# Designing a minibinder for the fnkC MATH domain

The target is the MATH domain of the probable inactive serine/threonine-protein kinase fnkC from Dictyostelium discoideum.

Target sequence: NQAFSYSVPMMSKKSEPFISPIFMSCGRKWIIKIYPMGQPSSNYMSVFLEYRDEGEENVHFSLELISQLYPEQSIKYWVQYRFNSKSNSFGYPKFIGVSTLMDPDMGFLVNDTIILNVSI

Starting binder: NESRTVIEVDEFPTAMADELWRQIAPASDPDGDEDIDMHVETVNGKPKLVLDLINVSADMIHAIAEMILSIKKKARQ

Every structure and outcome here comes from computational prediction, with no binding measured.

## V to I at position 6, D to Y at 10, A to L at 65, R to M at 76

Do these binder substitutions make the association less stable?

Prediction: Yes, far less stable, so the starting binder remains the parent sequence.

Binder R76 forms a salt bridge with target E72 and hydrogen bonds to Q73 and the D105 backbone, which methionine's side chain cannot replace. Leucine may also crowd target Y77, where binder A65 rests. The variant has no reliable placement to test either idea.

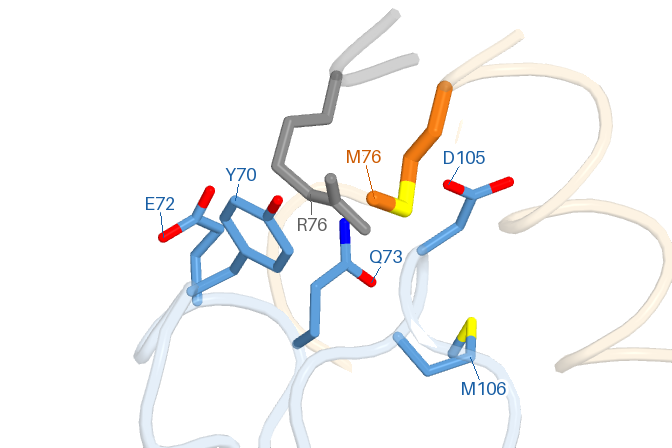
R to M at position 76, old side chain gray and new orange, with target Y70, E72, Q73 and D105 in blue. The close-ups each come from a single predicted structure, whose polar contacts are dashed; a bond that most other predictions lack is treated as absent in the text.

## S to Y at position 3, D to K at 10, D to W at 59, A to W at 65

How is binding affected?

Prediction: Very negatively, and the parent sequence stays.

Tryptophan at 59 removes the charge that pairs with target K94. Large rings also replace small side chains against target F90 and Y77, which may be why no convincing complex emerges.

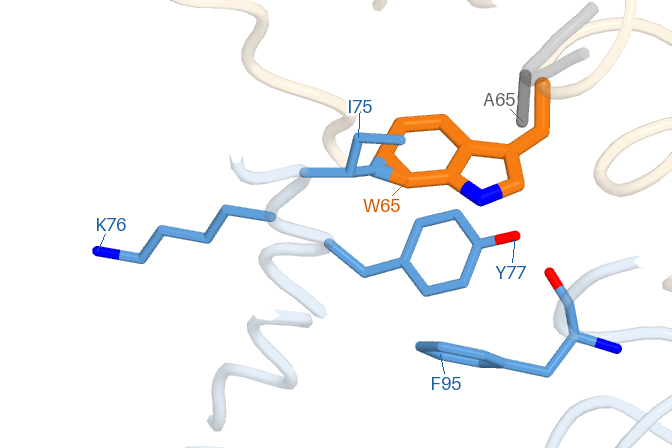
A to W at position 65, with target I75, K76, Y77 and F95.

## N to W at position 1, R to L at 4, A to F at 65, K to T at 73

Does this variant bind better than the parent sequence?

Prediction: No, binding declines sharply, and the variant is dropped.

Its position on the target is uncertain. Binder K73 pairs with target D103 and lies against D105 and M106, a job threonine is probably too short and neutral for. Position 65 again gains bulk.

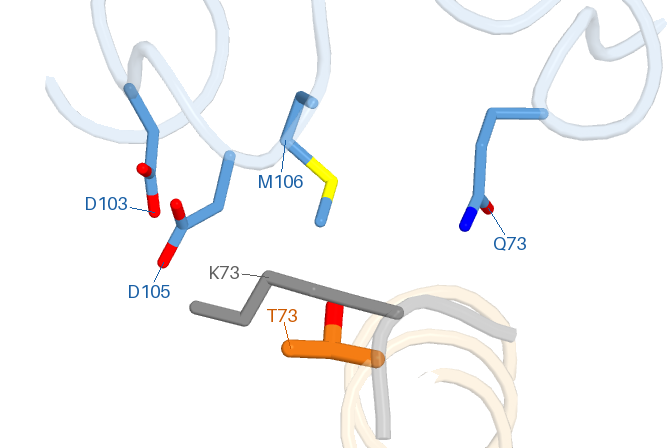
K to T at position 73, with target Q73, D103, D105 and M106.

## V to W at position 6, A to V at 65, S to F at 70, Q to K at 77

Is the association less stable with these substitutions?

Prediction: No, stability is about the same, and the parent sequence is kept.

Binder W6 keeps the backbone hydrogen bond to target W78 and adds packing. Binder V65 fits against target I75 and Y77, and binder K77 pairs with target D105. Losses may offset these gains: binder I7 stops packing, and E8 loses its backbone bond to target K76.

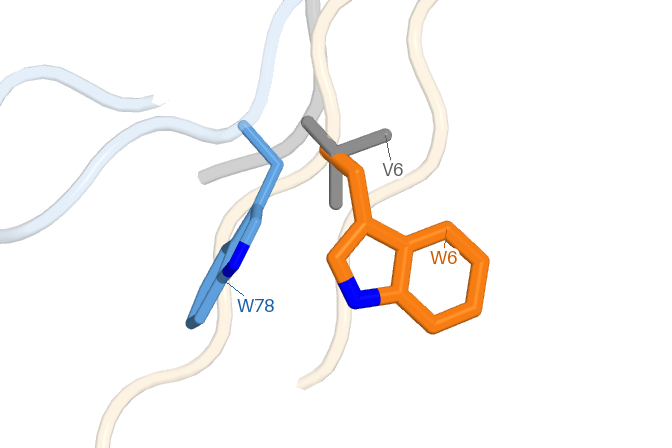
V to W at position 6, with target W78.

## V to Y at position 6, K to I at 73, R to Y at 76

What happens to binding?

Prediction: It weakens greatly, so nothing carries forward.

The binder's second helix gives up the positive charges facing target D103 and E72. Since position 6 has already accommodated tryptophan, charge loss is the likelier cause, though the variant cannot be placed reliably.

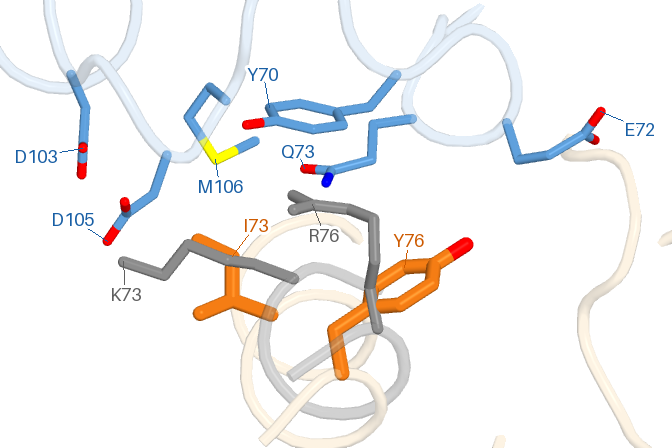
R to Y at position 76 and K to I at 73, with target E72, Q73, D103 and D105.

## P to D at position 13, H to K at 62, A to I at 65, K to L at 72

Compared with the parent sequence, has binding improved?

Prediction: No, it falls steeply, and the variant is set aside.

The binder sits differently, and none of the substituted residues holds a contact. Lost are H62's packing against target Y44, K94 and I96, and binder K72's hydrogen bond to the target E72 backbone.

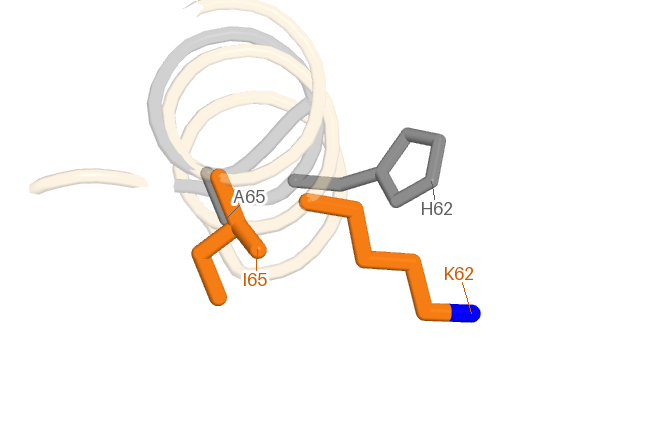
H to K at position 62 and A to I at 65, with the old binder overlaid on the new pose.

## N to E at position 1, T to M at 5, A to Y at 65, K to R at 73

Do these substitutions destabilize the complex?

Prediction: Yes, severely, leaving the parent sequence in place.

No dependable binding mode appears. Arginine preserves the charge at 73, so suspicion falls more on bulky Y65 and on losing the binder T5 hydrogen bond to target Y92.

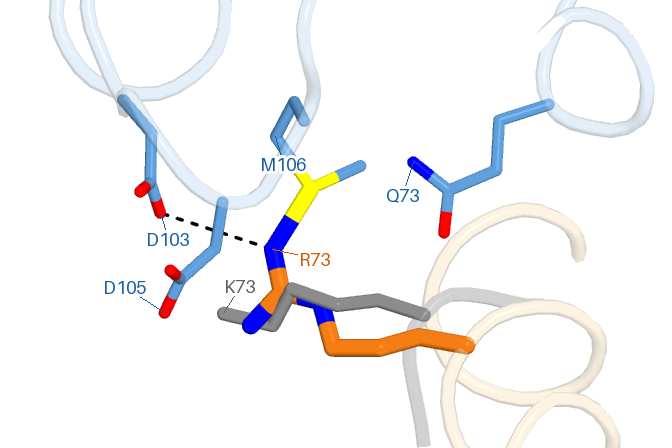
K to R at position 73, with target Q73, D103, D105 and M106.

## P to D at position 13, T to R at 14, H to Q at 62

How does binding respond?

Prediction: Positively, and this becomes the parent sequence.

Binder Q62 still touches target Y44 and K94 but loses I96 and the hydrogen bond to the K94 backbone. Positions 13 and 14 make no lasting contact. Binder N1 and R4 lose contacts, while V9 gains target I75, and binder E11 and K72 settle against target E72. This shift may help, but no substitution is isolated.

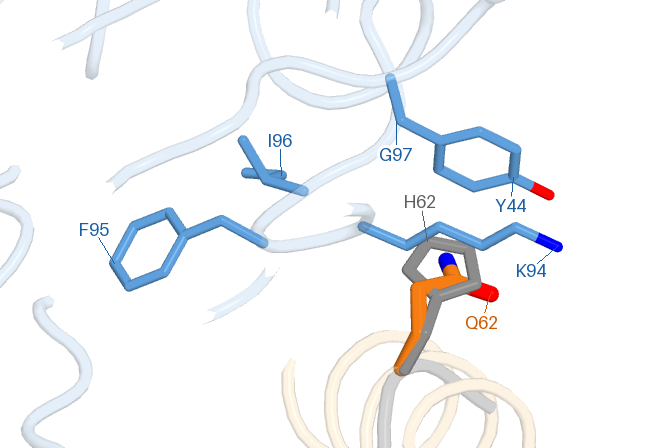
H to Q at position 62, with target Y44, K94 and I96.

## V to M at position 9, G to S at 32, Q to H at 62

Does this version improve on the parent sequence?

Prediction: No, binding is much weaker, and it is discarded.

Binder M9 spans target Q73, S74 and I75, H62 regains target I96, and binder S32 stays off the interface. Binder L69 loses a backbone bond to target Q73, and K72 its packing on target E72, but the contacts hardly explain so large a drop.

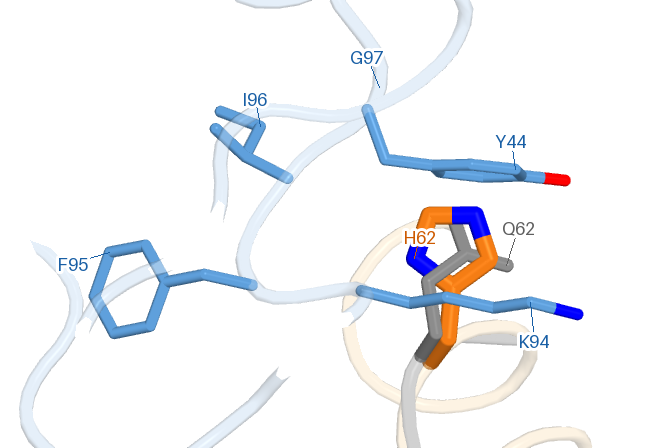
Q to H at position 62, with target Y44, K94 and I96.

## R to D at position 4, T to L at 5, E to Y at 66

Does the association become less stable?

Prediction: Yes, by a wide margin, so the parent sequence stands.

Binder E66 hydrogen bonds to target T100 and the G97 backbone, a site that probably suits a carboxylate better than a ring. Leucine also lacks the T5 hydroxyl that can bond to target Y92. The variant's placement is unresolved.

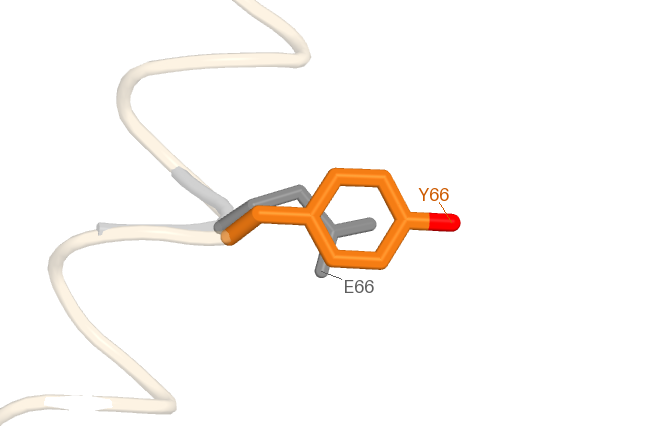
E to Y at position 66, with the old binder overlaid on the new pose.

## T to V at position 5, E to N at 11, A to I at 65, K to L at 72

What is the effect on binding?

Prediction: Strongly negative, and none of these is kept.

Valine mimics threonine's shape but offers target Y92 no hydroxyl, and leucine offers the target E72 backbone no amine. Without a trustworthy pose, these losses and crowding at 65 all remain possible causes.

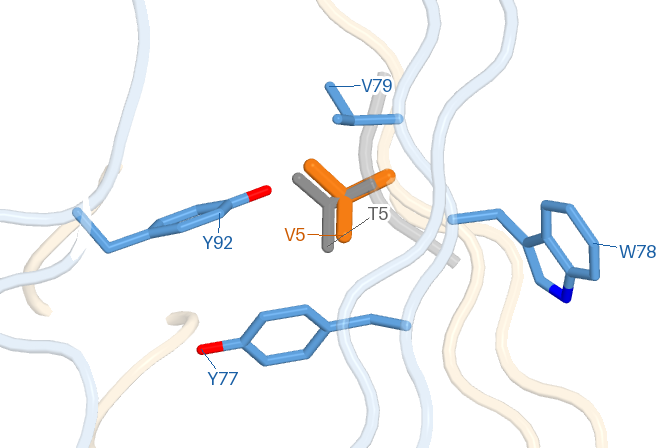
T to V at position 5, with target Y77, W78, V79 and Y92.

## S to I at position 3, V to M at 9, R to T at 14, Q to H at 62

Is binding better than with the parent sequence?

Prediction: Yes, it improves, giving a new parent sequence.

Binder I3 packs against target Y81 and F90, aromatic surfaces that serine was leaving unused. Binder M9 again spans target Q73 to I75, and H62 recovers both target I96 and the K94 backbone bond. M9 and H62 also appear together in a much poorer variant, so their value seems to depend on context.

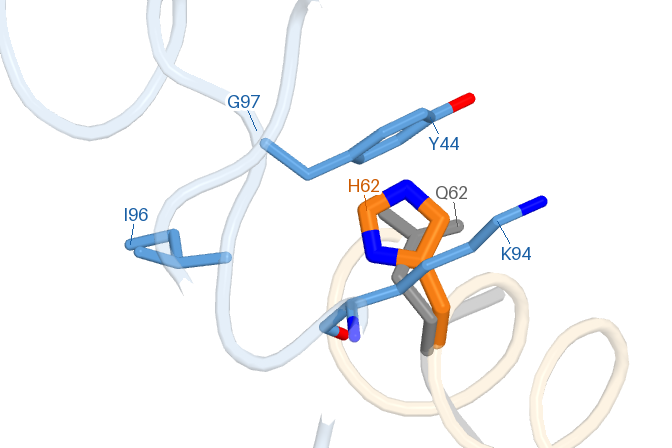
Q to H at position 62, with target Y44, K94, I96 and G97.

## S to L at position 28, G to S at 32, L to V at 51

Do these substitutions loosen the association?

Prediction: No, it becomes slightly more stable, and all three carry forward.

None touches the target consistently. Binder E8 regains packing on target W78, so the benefit may be indirect.

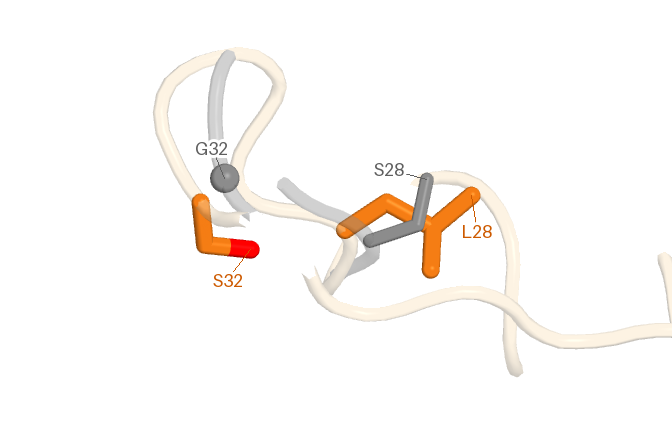
S to L at position 28 and G to S at 32.

## P to A at position 26, L to S at 28, V to L at 51

How is binding affected here?

Prediction: It isn't, really, and the parent sequence is retained.

These positions lie off the interface. Binder L69 and K73 gain backbone bonds to target Q73, while binder E8, M9 and I61 lose some packing, plausibly an even trade.

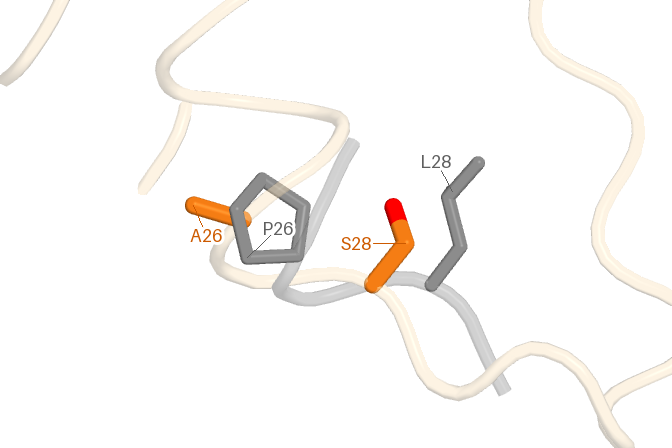
P to A at position 26 and L to S at 28.

## What this target wants from a binder

The best design carries I3, M9, D13, L28, S32 and V51, and is predicted to bind far better than the start.

Final sequence: NEIRTVIEMDEFDTAMADELWRQIAPALDPDSDEDIDMHVETVNGKPKLVVDLINVSADMIHAIAEMILSIKKKARQ

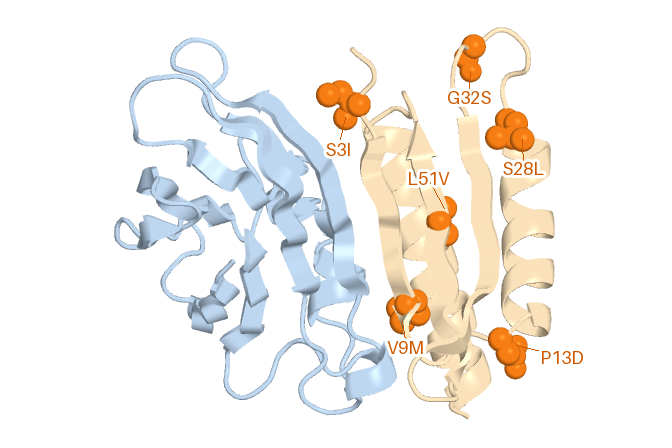
The final complex, target pale blue and binder pale orange, with side chains that differ from the start as orange spheres.

The predictions favor a binder strand whose positions 6 and 8 pair with the backbone of target W78 and K76. Around it, they favor hydrophobic side chains at 3, 7 and 9, covering target Y81, F90, Y77 and I75, and threonine at 5 for target Y92.

On the binder's second helix, they favor aspartate at 59 for target K94, histidine or glutamine at 62 against target Y44, glutamate at 66 for target G97 and T100, and leucine at 69 among target I75, I96, M106 and F108. Long, positive side chains at 72, 73 and 76 suit target E72, Q73, D103 and D105.

They disfavor removing those polar groups or enlarging position 65 beyond valine. Every such variant fares far worse, although each carries several substitutions, so the individual causes remain inferences.